The starting design was a 122-residue nanobody that sat against a largely helical face of a bacterial anti-sigma factor antagonist, engaging it with all three CDR loops and part of the framework.

Target sequence: MNLYTEYSSDRKQFIIRVKGKFDFSMVQEFRQAYSEIGEEPSIIVIDFRETEYIDSAALGMLLNMRKAIAPTKRTIQLINCRPEIRKILDISRFDKLFQID

Starting nanobody, numbered sequentially rather than by an antibody scheme: QVQLVETGGGLVQPGGSLRLSCTASGFTGIEVFAYWVRQAPGKGLEWLSGIIIAINRPSYARSVKGRFTISRDNAKNTLYLQMNSLQPDDTAVYFCVKYYLDEEEDESYEYWGQGTQVTVSS

Folding the sequences together gives this model.
């Protein structure tokens, strides 16, 4: 299992933790994860601390999630990116579309 | 006017090769990434290969790794898919898909070509 979900203790955040390679092999797990979000959390967090790799499929998966949850007006945060992953997100201008911490 | 045009499809025998091309015109935003998908008769879309434009880094689905190669010609604004060792189950309509970022609106837009038919049959 390379993708995990949990709520924060105050249930205001829904956290998706990605371990290893975030690529097309995770597309069904990732879609299922954000389809499970209830109405309680106002912040969606993607935690990349254990993520070693992302590719063009991963970028598309993030954009599809953003479009899917846009009607709910929730904040999406991308956190704990390793330097290589942060560079890919910055070069791809994802800082215009996501809050990257 | 924004336009993606795929070419290079056709009929080929098993074991054969084809090169698909996708030429973009009329785009004014920043191309972020692009990919090829296909749809076989009666099936859903299958992602095949993509590339992160800024770092020119390709990736491949397991089903096509080693047989297909994605590449770009920056001067011609053209994306390619070289397909080798084609088999009957590679028969599908192949689509080029590109994502552009509009910096003025902070939005991304997904554009699709019209598709090109690839048929692998003896």

All structures and outcomes here were computed, and none was measured.

The binder's Phe33, in CDR1, lay against target Ser56, Leu59, Gly60 and Leu63, while framework Trp47 covered target Phe24 and Ala57. CDR2 spanned the target from its Tyr53–Asp55 loop to Ile88 and Ile91. In CDR3, Glu103 and Glu107 formed salt bridges with target Arg93 and Arg66, respectively. Each candidate made one swap in the running best, initially this design.

The first candidate, F33Y, underperformed in silico. The added hydroxyl allowed a hydrogen bond to the backbone of target Ser56, but the ring lost target Leu59 and Leu63. A polar bond was probably poor compensation for that hydrophobic contact.

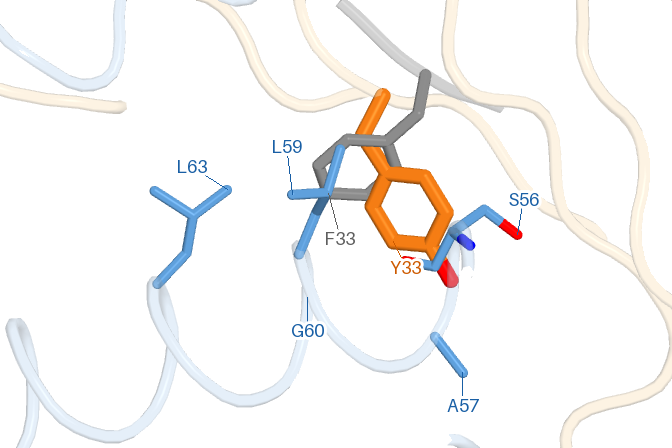
F33Y beside target Ser56, Leu59, Gly60 and Leu63, with the old side chain gray, the new one orange and target residues blue. Here and below, any dashes link polar atoms that lie close in one sampled model; only those that persist from model to model count as bonds in the text.

I55L, in CDR2, came out level with the start. The side chain moved from target Ile88 to Ile91, apparently an even trade of nonpolar partners, although binder Ser59 lost its hydrogen bond to target Asp55. The swap was not kept.

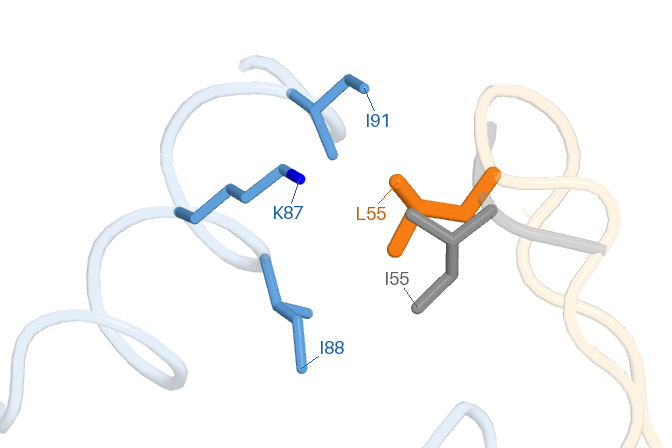
I55L with target Lys87, Ile88 and Ile91.

Swapping in valine, as I51V, made little difference. Binder Ile51 had hydrogen-bonded to target Ser56 through its backbone, whereas valine only grazed that residue, suggesting that the bond was dispensable.

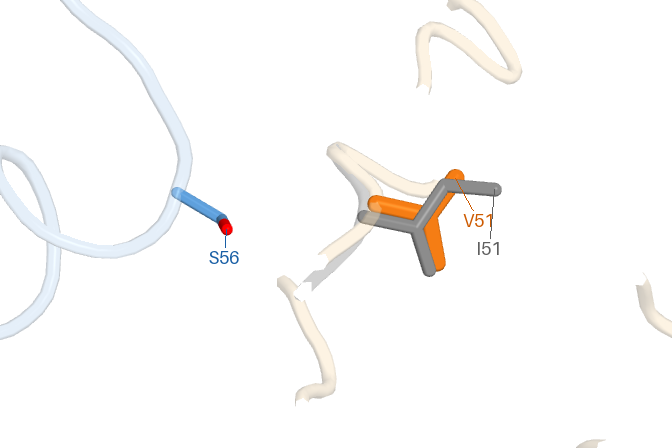
I51V next to target Ser56.

With A54W, the design underperformed the start. Tryptophan met target Ile91, just as alanine had, and found no new partner. Meanwhile binder Ile55 left target Ile88 and binder Glu107 lost its salt bridge, so the bulky ring may have disturbed the wider fit.

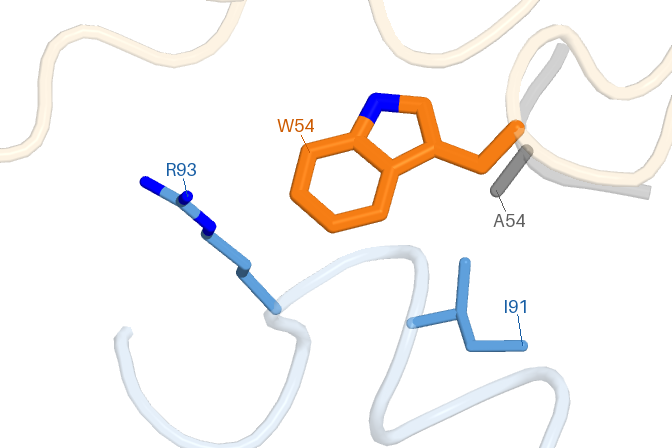
A54W near target Ile91 and Arg93.

E107A, in CDR3, left the prediction about where it was. Alanine gave up the salt bridge to target Arg66 and made no lasting contact of its own. That ion pair seemed to contribute little here, as can happen when water competes for the charges.

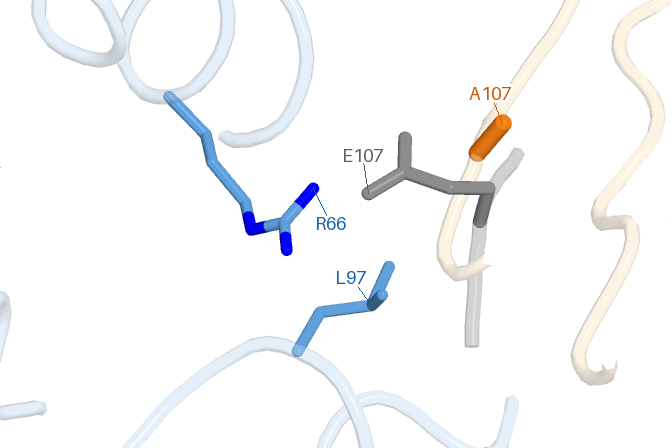
E107A with target Arg66 and Leu97.

The CDR1 swap V32L outperformed the start in silico by a wide margin and became the running best. Valine had touched target Ser92, while the longer leucine lay against target Arg93, which binder Ile30 released. Binder Phe33 gained target Phe94, and binder Ile55 shifted from target Ile88 to Ile91. The extra reach plausibly seated CDR1 better against the target's Arg93 loop.

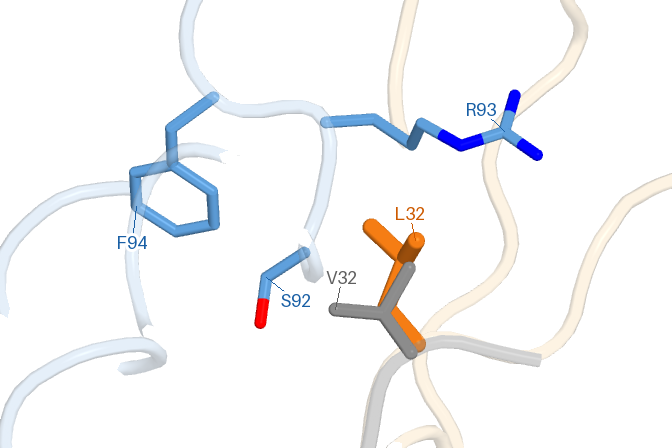
V32L beside target Ser92, Arg93 and Phe94.

E110Y, made on this V32L background, underperformed badly. The CDR3 glutamate had only skimmed target Asn64, and tyrosine made fuller contact with target Leu63. Binder Asp106 gained a salt bridge to target Lys96, but binder Tyr99 lost its hydrogen bond to target Asn64 and binder Glu107 parted from target Arg66. Accommodating the ring appeared to rearrange CDR3 at a net cost.

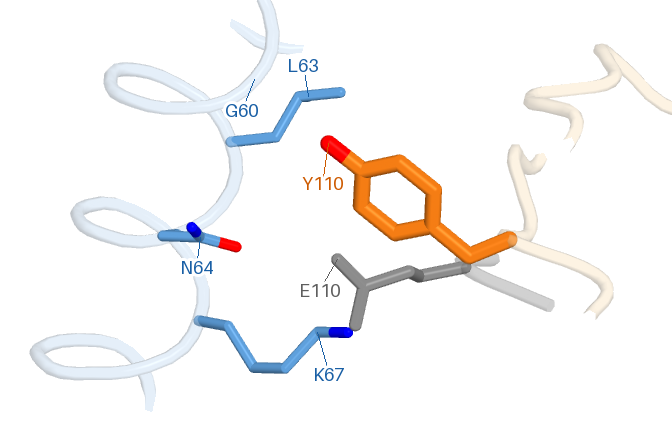
E110Y among target Gly60, Leu63, Asn64 and Lys67.

The charge reversal E107R greatly underperformed the running best. The salt bridge to target Arg66 vanished, leaving arginine in faint contact with target Leu97. Since alanine had shed the same bridge harmlessly, the likelier cause was a long, positive side chain placed near the target's Arg66 and Lys67.

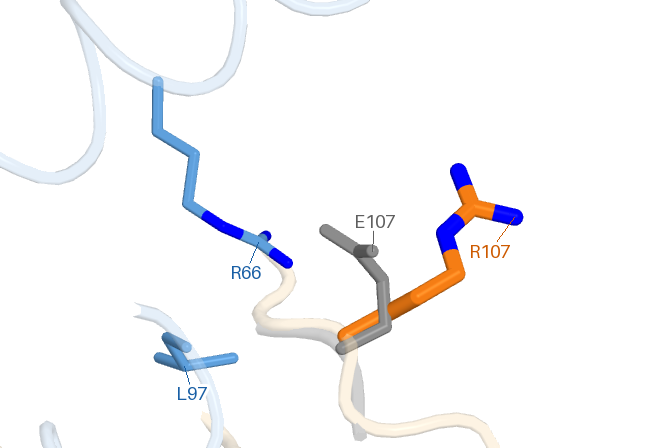
E107R with target Arg66 and Leu97.

At the neighboring position, D106Y performed on a par with the running best. Tyrosine rested against target Lys96 as aspartate had, and a new hydrogen bond from binder Tyr35 to the backbone of target Gly60 brought no evident benefit.

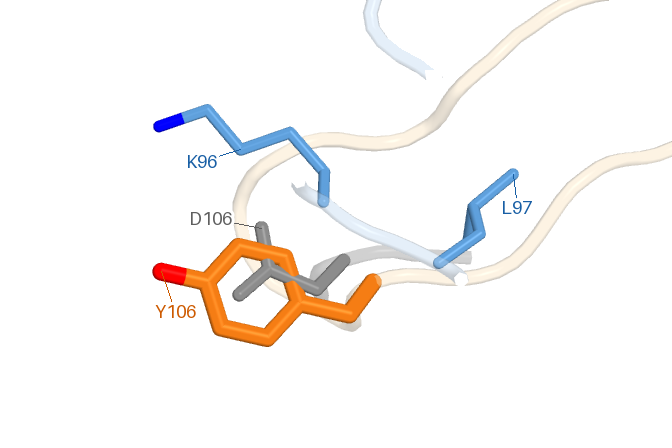
D106Y near target Lys96 and Leu97.

The candidate carrying G50V underperformed severely in silico. Glycine, at the start of CDR2, had lightly touched target Ser56, and with valine the complex could not be modelled with confidence. There may have been no room for a branched side chain, though no reliable contacts were available to show it.

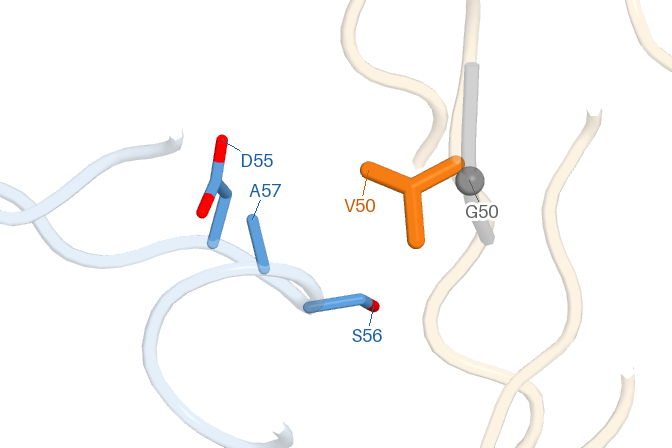
G50V with target Asp55, Ser56 and Ala57.

E107W underperformed the running best. Tryptophan spread across target Arg66, Lys67 and Ala70 in place of the salt bridge, and binder Ile51 lost its backbone hydrogen bond to target Ser56. Taken with alanine and arginine, this suggested that the site tolerated a small or acidic residue better than a bulky one, however much surface the latter covered.

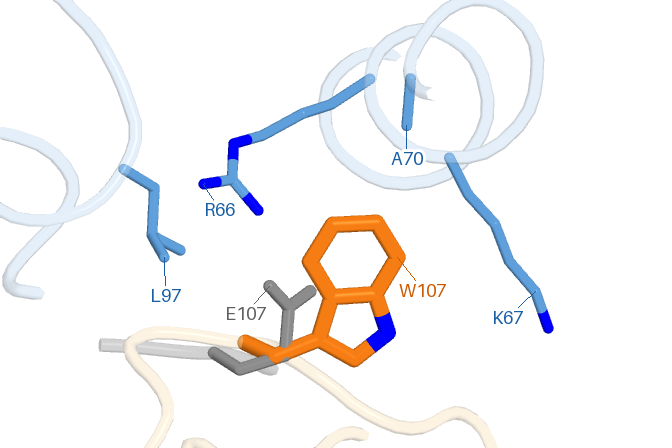
E107W alongside target Arg66, Lys67, Ala70 and Leu97.

Back in CDR1, F33W underperformed by a large margin. The bigger ring kept most of phenylalanine's partners and reached target Ser92, but left target Gly60. In CDR3, Tyr99 lost its hydrogen bond to target Asn64 and Ser108 its contact with target Leu63. The indole probably crowded the helix and loosened the neighboring loop.

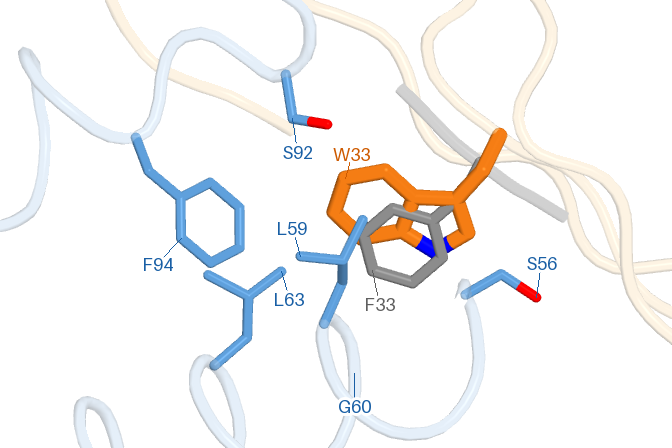
F33W among target Ser56, Leu59, Gly60, Leu63, Ser92 and Phe94.

A54Q roughly matched the running best. Glutamine preserved the contact with target Ile91, and changes elsewhere may have cancelled out: binder Tyr35 gained a hydrogen bond to the backbone of target Gly60 as binder Tyr99 lost its bond to target Asn64.

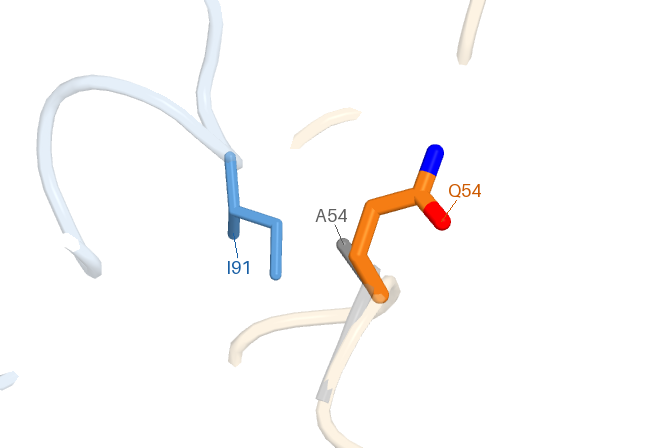
A54Q next to target Ile91.

Little changed with D106L. Leucine lay against target Lys96, like aspartate and tyrosine before it, implying that this contact did not depend on a negative charge.

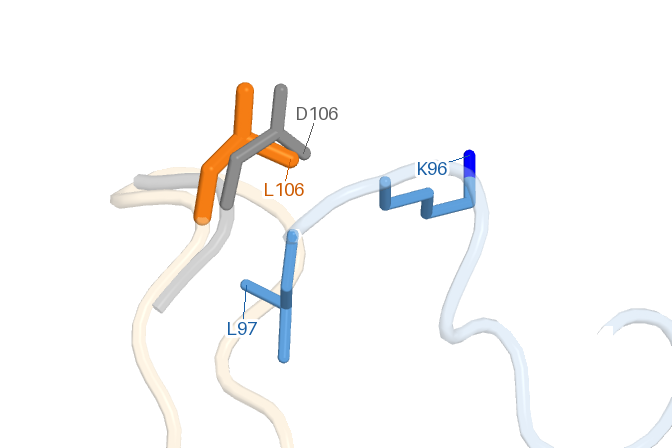
D106L near target Lys96 and Leu97.

A54L underperformed in silico. Leucine still touched target Ile91, while binder Tyr99 lost its hydrogen bond to target Asn64 without the compensating bond seen with glutamine. Position 54 seemed to accept a flexible polar side chain more readily than hydrophobic bulk, although its own contacts did not explain why.

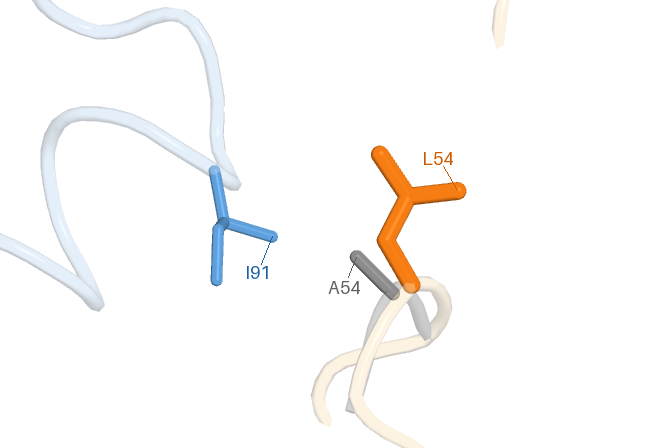
A54L beside target Ile91.

I55V neither outperformed nor underperformed the running best, which still carried only V32L. The shorter valine maintained contact with target Ile91, so isoleucine's extra carbon appeared unnecessary.

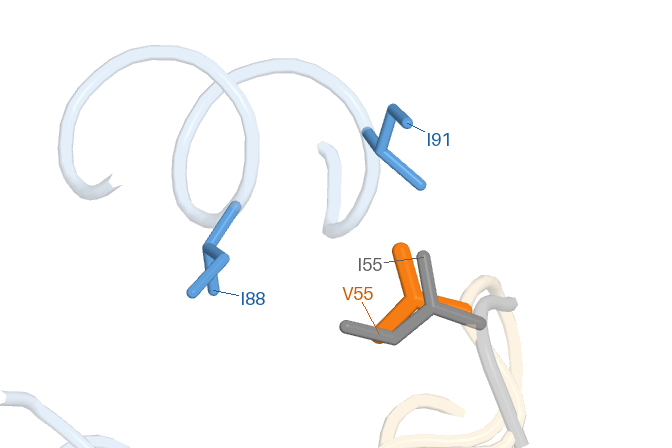
I55V with target Ile88 and Ile91.

At the same position, I55N outperformed the running best and was carried forward. Asparagine also touched target Ile91, and the differences lay elsewhere. CDR2 lost contacts with target Asp55 and Ser56, while binder Tyr99 reached target Gly60, binder Leu101 met target Lys96, and the backbone of binder Asp106 hydrogen-bonded to target Arg66. As leucine and valine had been neutral, the polar residue may have helped indirectly, by letting CDR3 settle closer.

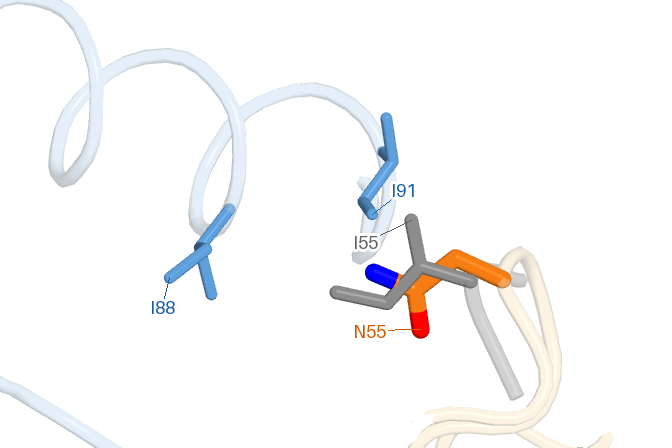
I55N with target Ile88 and Ile91.

Added to V32L and I55N, the swap F33L outperformed that design in silico and was kept. Leucine held target Ser56 and Leu59 but relinquished Gly60, Leu63 and Phe94. Binder Tyr35 now hydrogen-bonded to the backbone of target Ser56 and Gly60, and binder Ile52 regained target Asp55. Given that tyrosine and tryptophan had both done worse than phenylalanine, a smaller side chain probably gave its neighbors room to approach the helix.

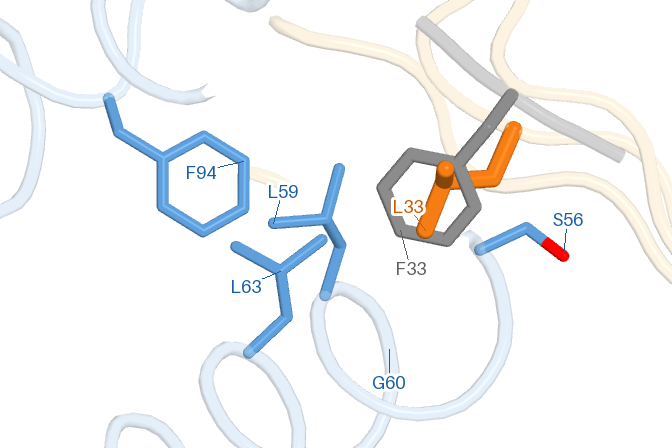
F33L among target Ser56, Leu59, Gly60, Leu63 and Phe94.

The best design overall thus combined V32L, I55N and F33L. It far outperformed the start in silico, and its interface was predicted with confidence.

Final sequence: QVQLVETGGGLVQPGGSLRLSCTASGFTGIELLAYWVRQAPGKGLEWLSGIIIANNRPSYARSVKGRFTISRDNAKNTLYLQMNSLQPDDTAVYFCVKYYLDEEEDESYEYWGQGTQVTVSS

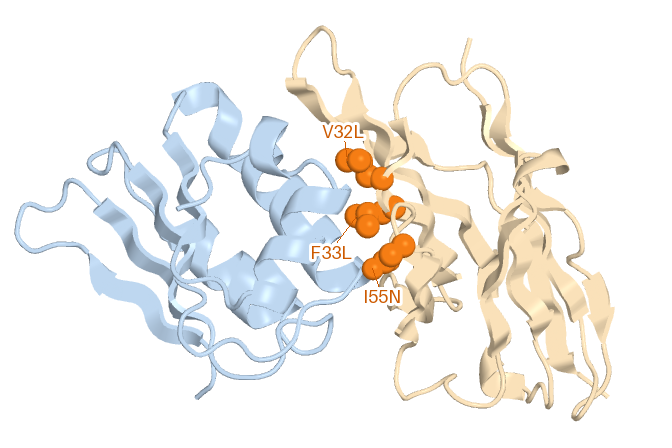
The whole final complex, with the target pale blue, the binder pale orange and the side chains that differ from the start as orange spheres.

The predictions favored a binder that fitted closely along the target helix from Ser56 to Asn64. Binder Leu33, Trp47 and Ile52 supplied hydrophobic contact there, Tyr35 and Tyr99 combined aromatic surface with hydrogen bonds, and Gly50 bonded through its backbone. Binder Arg57 and Ser59 held the adjoining target loop. In CDR3, Leu101 covered target Arg93 and Leu97, while the acidic Glu103 and Glu107 faced the target's basic Arg93, Arg66 and Lys67. Several of these binder positions were never varied, so their roles rested on modelled contacts alone.

Among the binder positions that were varied, the predictions favored leucine at 32, even though it showed no steady contact in the final complex, and a modest aliphatic side chain at 33. Beside target Ile91, they preferred alanine or glutamine at 54 and asparagine at 55, whereas position 106 was permissive. They disfavored larger aromatics at 33, valine in place of Gly50, bulky hydrophobic residues at 54, positive charge or bulk at 107, and tyrosine at 110.